Mutations in a nanobody designed against cold shock protein CspA

The target was the bacterial cold shock protein CspA.

Target sequence: MITGTVKFFNPDKGFGFIAPETGGADAFVHISAVERAGMQTLDKDQRVSYELETDRRGKTSAINLQAA

Starting nanobody, numbered sequentially: QWQLVESGGGLVQAGGSLRLSCTASGRISDIAFMGWYRQTAGNEREWVAYITDEGYTNYADSVKGRFTISRDNAKNTVYLQMNSLKPEDTAVYYCAAEQLRNRYSFFSDEPASWGQGTPVTVSS

The two are predicted to dock like this:
Amino acid sequence: MITGTVKFFNPDKGFGFIAPETGGADAFVHISAVERAGMQTLDKDQRVSYELETDRRGKTSAINLQAA
Amino acid sequence: QWQLVESGGGLVQAGGSLRLSCTASGRISDIAFMGWYRQTAGNEREWVAYITDEGYTNYADSVKGRFTISRDNAKNTVYLQMNSLKPEDTAVYYCAAEQLRNRYSFFSDEPASWGQGTPVTVSS
């Protein structure tokens, strides 16, 4: 699990970005992962933990979100 | 529903630069973000970069710090500035577009549409 802080999340667009606390590239998060975690949205500066999933093309996204 | 046209590929020496362009036409209001993929012979297309309709960008680790994606909304055009090119950057580069409508699988393996591709060769 990685811990990070939500940079923004736009529920109308269905995505946002999480800044990892250890530094490095921001993590893309889709609203489907937020909904699977039982949340309606994410708030700017909210602290979360997550894992990264890589698709077959090499794109990564945050999954298995939890409140940190 | 939209068409994507790439340009700007060519032959360049290692350490050189190229700028790729991708212009979208048609029903472009549905595009959530655009990006670039690349493909070498015998392999599947791999993701390179994307830019969202709000201007946020992301890059594959192999190109970070060397490639920059940007967008000109007035022209419906996305650019990929490729600097410090290496022979391993040799590929056919494809523009792709993705939709907002699929809230359940937005970050899928398959973009909604692809361009025809623009070949880039980086010689040593």
């Amino acid at each position: 699990m990685i811990t990070g802080t939500v940079k923004f999340f736009n529920p109308d667009k269905g995505f946002g970005f999480i800044a990892p606390e250890t530094g490095g590239a921001d993590a893309f998060v889709h609203i489907s992962a937020v909904e699977r975690a039982g949340m309606q949205t994410l708030d700017k500066d909210q602290r979360v933990s997550y894992e990264l999933e890589t698709d077959r093309r090499g794109k990564t996204s945050a999954i298995n979100l939890q409140a940190a | 529903q939209w068409q994507l046209v790439e340009s700007g590929g060519g032959l360049v020496q290692a350490g050189g630069s190229l700028r790729l362009s991708c212009t979208a036409s048609g029903r472009i209001s549905d595009i959530a973000f655009m990006g670039w993929y690349r493909q070498t012979a015998g392999n599947e297309r791999e993701w390179v970069a994307y830019i969202t309709d709000e201007g946020y960008t992301n890059y594959a680790d192999s190109v970070k710090g060397r490639f920059t994606i940007s967008r000109d909304n007035a022209k419906n055009t996305v650019y990929l500035q490729m600097n410090s090119l290496k022979p391993e950057d040799t590929a056919v580069y494809y523009c792709a577009a993705e939709q907002l409508r699929n809230r359940y699988s937005f970050f899928s393996d398959e973009p909604a549409s692809w361009g025809q591709g623009t070949p880039v060769t980086v010689s040593s």

All structures and binding outcomes were computational predictions, not measurements.

The first step, E54Y+R103Y+Y104F, left the binder with much worse predicted binding. Originally, E54 hydrogen-bonded to target N10, R103 made a salt bridge to target E35 and a backbone hydrogen bond to target H30, and Y104 only grazed the surface. The variant could not be placed reliably on CspA. Exchanging charged groups for rings may have been costly, but no single mutation could be blamed.

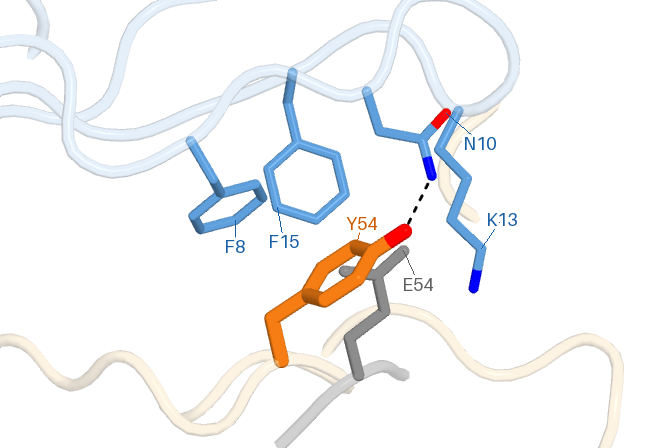
Binder mutation E54Y (old side chain gray, new orange) with target F8, N10, K13 and F15 (blue). Dashes in these pictures mark polar contacts in a single prediction; the text counts only contacts that most of the models share.

When D53P+N102D+R103G was introduced instead, the prediction was no change. P53 lost the salt bridge to target K13, D102 lost a marginal contact with target H30, and G103 retained neither bond of R103. Binder Y50 gained packing against target K59. The lost polar contacts thus seemed dispensable in this combination, and the starting sequence remained the working design.

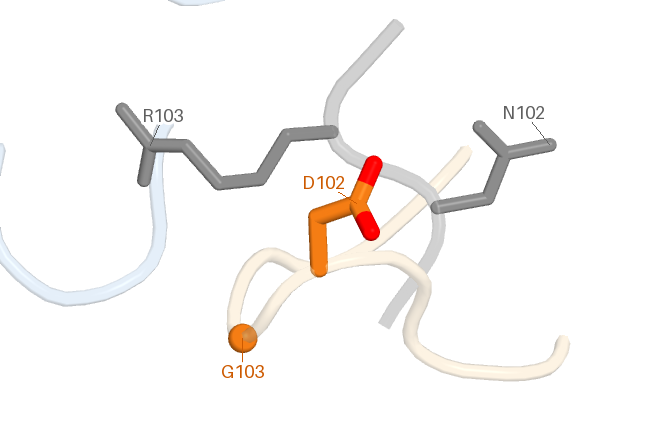
R103G and N102D, with the old binder superposed on the new pose and no target residue near enough to draw.

The effect of F106Y was predicted to be neither stronger nor weaker binding. The ring stayed against target H30 but left target F28, and binder F107 stopped packing against target S61. The added hydroxyl found no hydrogen-bond partner on CspA, and the mutation was set aside.

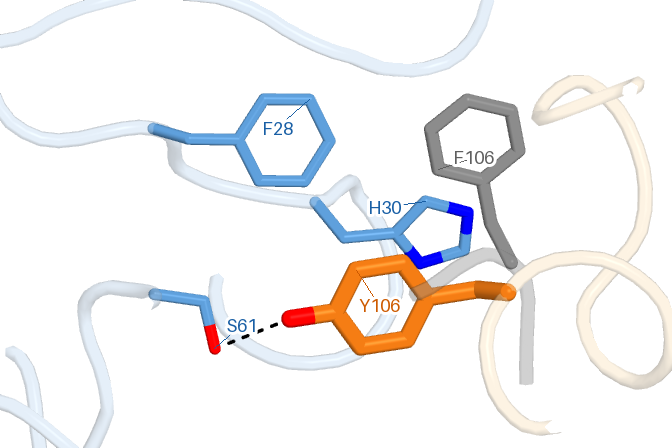
F106Y with target F28, H30 and S61.

Y56F+D109R+E110D was evaluated next, computed to be neutral and not kept. F56 still lay against target F8 and F17, suggesting that the hydroxyl was unnecessary, and D110 preserved the salt bridges to target R56 and R57. R109 gave up the contacts of D109 with those arginines, and binder D53 lost packing against target K13, without evident net cost.

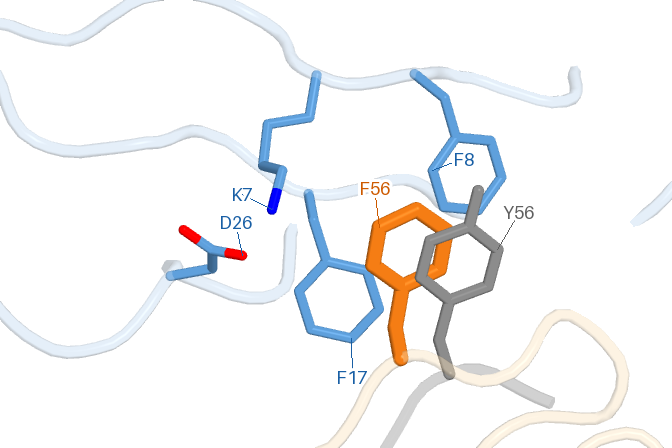
Y56F with target K7, F8, F17 and D26.

As for E110D alone, the binder was predicted to bind about as well as before. Here the shorter acid lost both salt bridges to target R56 and R57, while binder Y50 gained contact with target K59. Those charge pairs apparently contributed little, and E110 stayed.

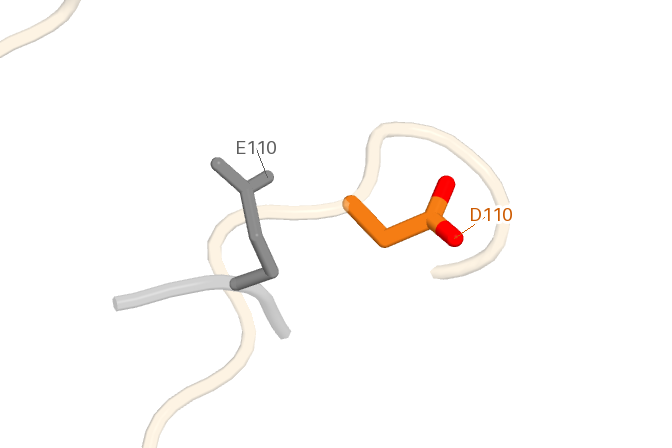
E110D, with the old binder superposed on the new pose and no target residue near enough to draw.

With Y56I, the computed verdict was again no change. Isoleucine covered target F8 and F17 as tyrosine had, implying that this patch needed a hydrophobic partner but not necessarily a ring. The working design kept Y56.

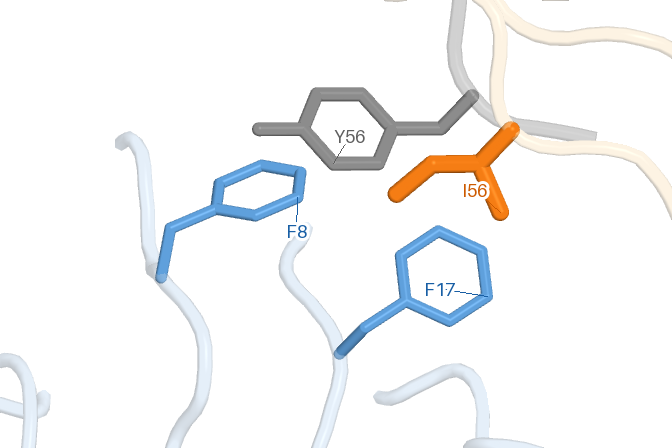
Y56I with target F8 and F17.

The effect of T52L+D53W+E110P was expected to be much weaker binding. T52 had rested against target F15 and F17, D53 had paired with target K13, and E110 with target R56 and R57. No dependable complex emerged, and the set was rejected. Crowding in CDR2 or a proline restricting CDR3 could have been responsible, but the effects were not separated.

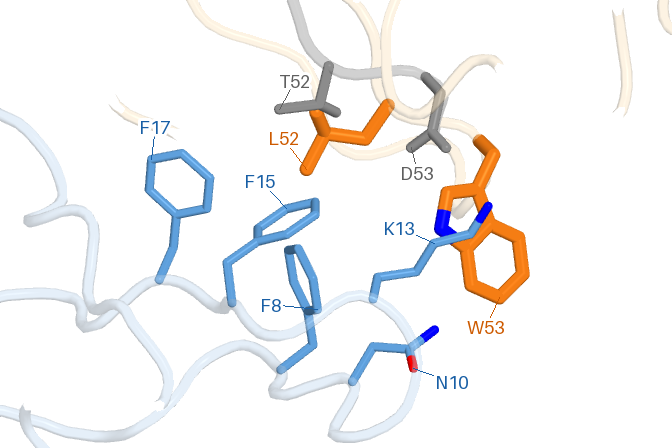
T52L and D53W with target F8, N10, K13, F15 and F17.

F33R was assessed in CDR1, and the prediction was strongly favorable. Arginine preserved the packing against target F28 and also reached target K59, despite their like charges. Binder Y50 and Y56 gained contacts with target K59 and K7, respectively, whereas binder D109 lost its packing and salt bridge with target R56, and binder F107 its contact with target S61. A cation–π interaction with target F28 was a plausible, unproven explanation. This variant became the working design.

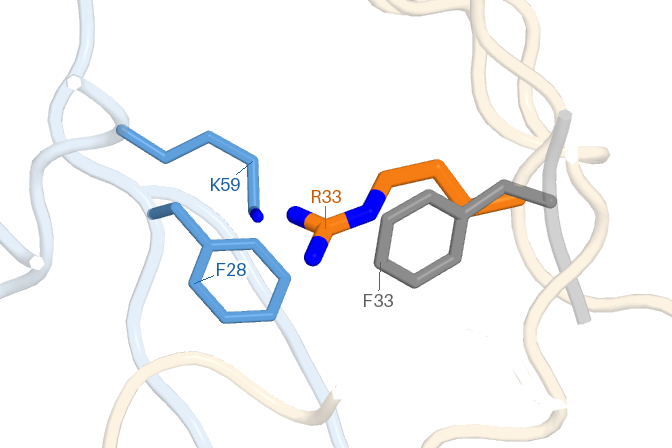
F33R with target F28 and K59.

As for R33F+R101K+S108G, modelled binding ended up worse, and the set was dropped. The restored F33 made no consistent target contact. R101 had packed against target D12 and K13; K101 kept the former and formed a backbone hydrogen bond with the latter. Position 108 stayed out of contact. Binder R103 lost packing against target I31 and E35, while binder F107 gained target D55. Given the previous step, removal of R33 was the likeliest cause.

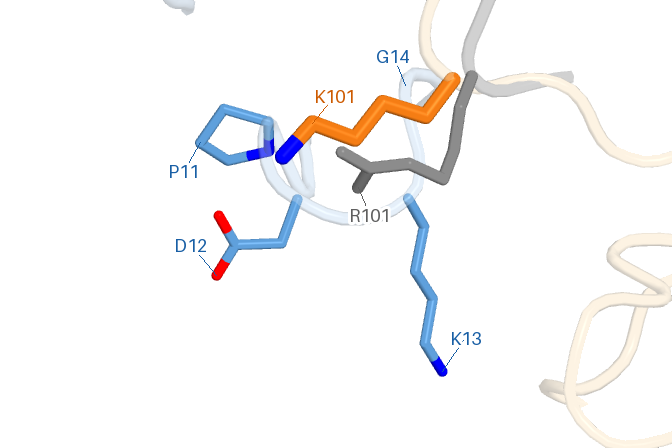
R101K with target P11, D12, K13 and G14.

When R33E+Y56F+S108Y was introduced, the prediction was severe impairment, with no credible binding mode. R33 had contacted target F28 and K59, Y56 had contacted target K7, F8 and F17, and S108 had no stable partner. Because Y56F had been tolerated earlier, suspicion fell on the acid beside target F28 or the added bulk at binder position 108.

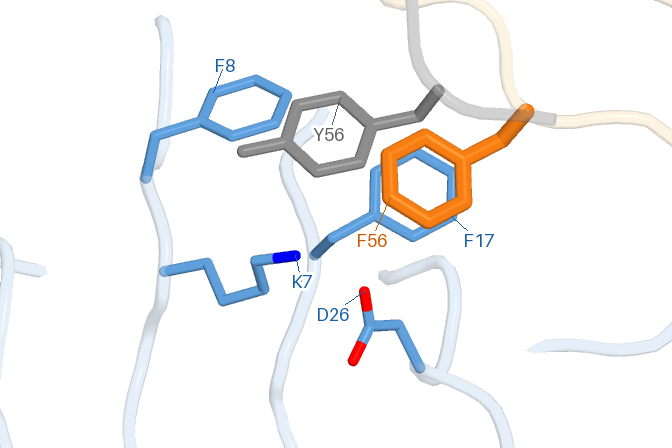
Y56F with target K7, F8, F17 and D26.

The predicted effect of N58Y+R103Y+S108Y was far weaker binding. N58 had only brushed target D26, whereas R103 had packed against target I31 and paired with target E35. The variant's placement was too uncertain to define new contacts. R103Y and S108Y had each appeared in another strongly unfavorable combination, but neither was tested alone.

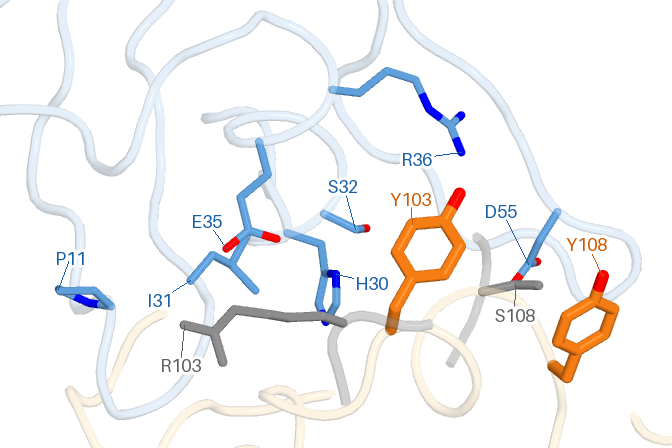
R103Y and S108Y, superposed on the working design's pose, with target P11, H30, I31, S32, E35, R36 and D55.

Y56K was evaluated alone, and the computed result was strongly unfavorable. Tyrosine had covered target K7, F8 and F17, while the lysine variant yielded no reliable complex. Since phenylalanine and isoleucine had been accepted in the starting design, a positive charge probably suited this hydrophobic patch poorly, especially beside target K7.

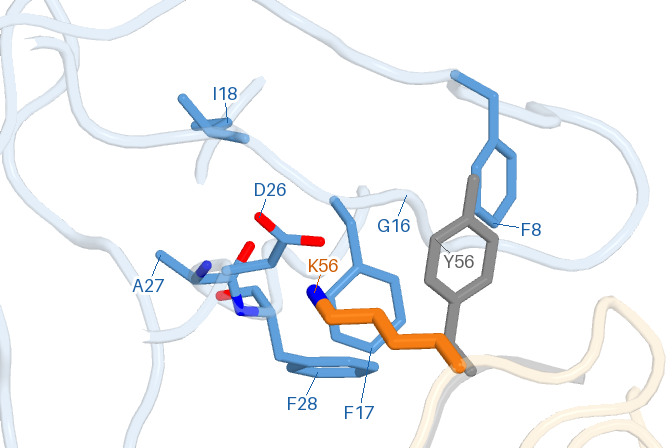
Y56K, superposed on the working design's pose, with target residues including F8, F17, D26 and F28.

As for N58L, the binder was expected to bind about as well as before. Asparagine had skimmed target D26, and leucine made similarly faint contacts with target A25, D26 and T60, probably burying too little surface to matter. It was not retained.

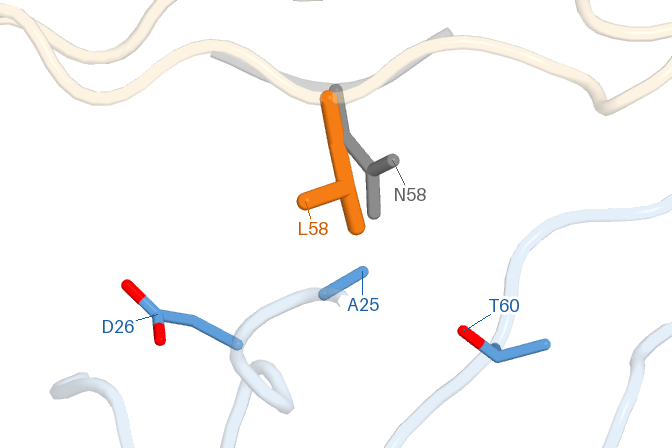
N58L with target A25, D26 and T60.

With R101W, the modelled verdict was severe impairment. Arginine had lain along target D12 and K13, and no trustworthy arrangement was found for the tryptophan variant. This charged loop may have accommodated a flexible, basic side chain more readily than a rigid indole, consistent with lysine having stayed in contact there.

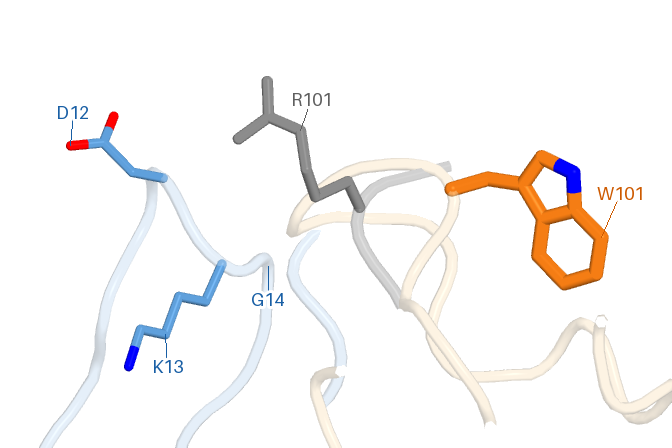
R101W, superposed on the working design's pose, with target D12, K13 and G14.

The effect of E110D, now alongside R33, was expected to be neither stronger nor weaker binding. This time aspartate maintained both salt bridges to target R56 and R57. Side-chain length again seemed unimportant, and the working design still carried only F33R.

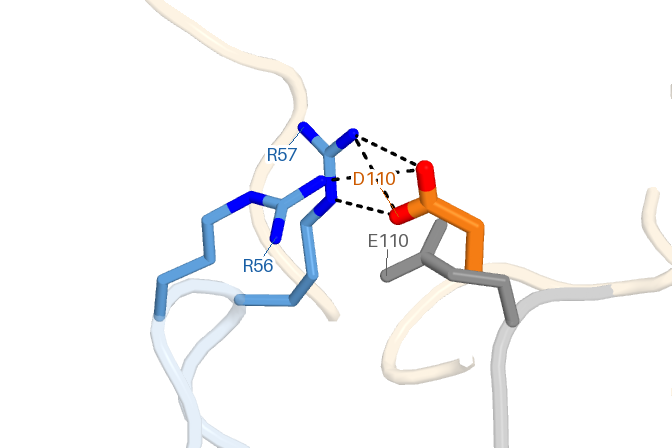
E110D with target R56 and R57.

A32L+F106Y+S108G was assessed, and the prediction was favorable. L32 kept the contact of alanine with target F15 and extended to target K13. Whereas F106 had only grazed target H30 and S32, Y106 packed against target A33, R36 and I63, hydrogen-bonded to that arginine and made a backbone hydrogen bond to target S61. G108 lightly touched target H30, and binder S105 gained backbone hydrogen bonds to target H30 and S32. Binder R101 and R103 lost packing against target K13 and E35, respectively. Glycine may have let CDR3 settle differently, since F106Y alone had been neutral in the starting design, but individual contributions were unresolved. All three mutations were kept.

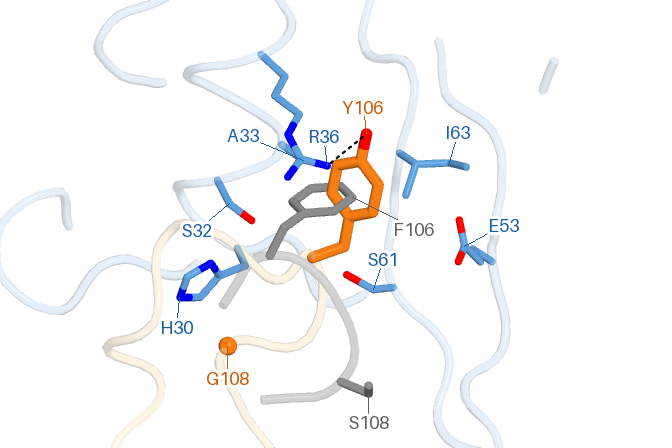
F106Y and S108G with target H30, S32, A33, R36, E53, S61 and I63.

The best design overall was A32L+F33R+F106Y+S108G. It was predicted to bind far better than the starting nanobody, with moderate confidence in the modelled interface.

Final sequence: QWQLVESGGGLVQAGGSLRLSCTASGRISDILRMGWYRQTAGNEREWVAYITDEGYTNYADSVKGRFTISRDNAKNTVYLQMNSLKPEDTAVYYCAAEQLRNRYSYFGDEPASWGQGTPVTVSS

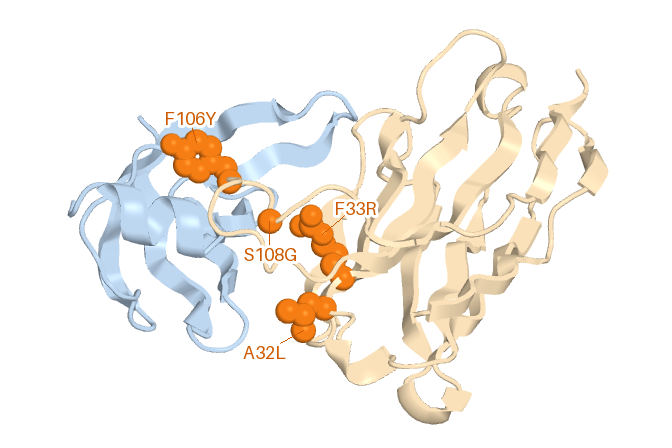
The final complex, with CspA pale blue, the binder pale orange and side chains differing from the start as orange spheres.

Overall, the predictions favored covering the aromatic face of CspA (F8, F15, F17 and F28) with binder L32, R33, Y50, T52, Y56 and L100. The clearest preferences were arginine at position 33 and a hydrophobic or aromatic side chain at 56. Leucine at 32, tyrosine at 106 and glycine at 108 were favored as a group, with CDR3 hydrogen-bonding around target H30, S32 and R36. Binder framework residues Y37, E44, R45 and W47 held target R56 to K59 through aromatic packing and polar bonds, but were never varied. The salt bridges of binder D53, R103, D109 and E110 appeared less important. The predictions argued against lysine at binder position 56 and tryptophan at 101 and, less certainly because the mutations came in combinations, against an acid at 33, proline at 110 and bulky hydrophobic or aromatic replacements at 52 to 54, 103 or 108.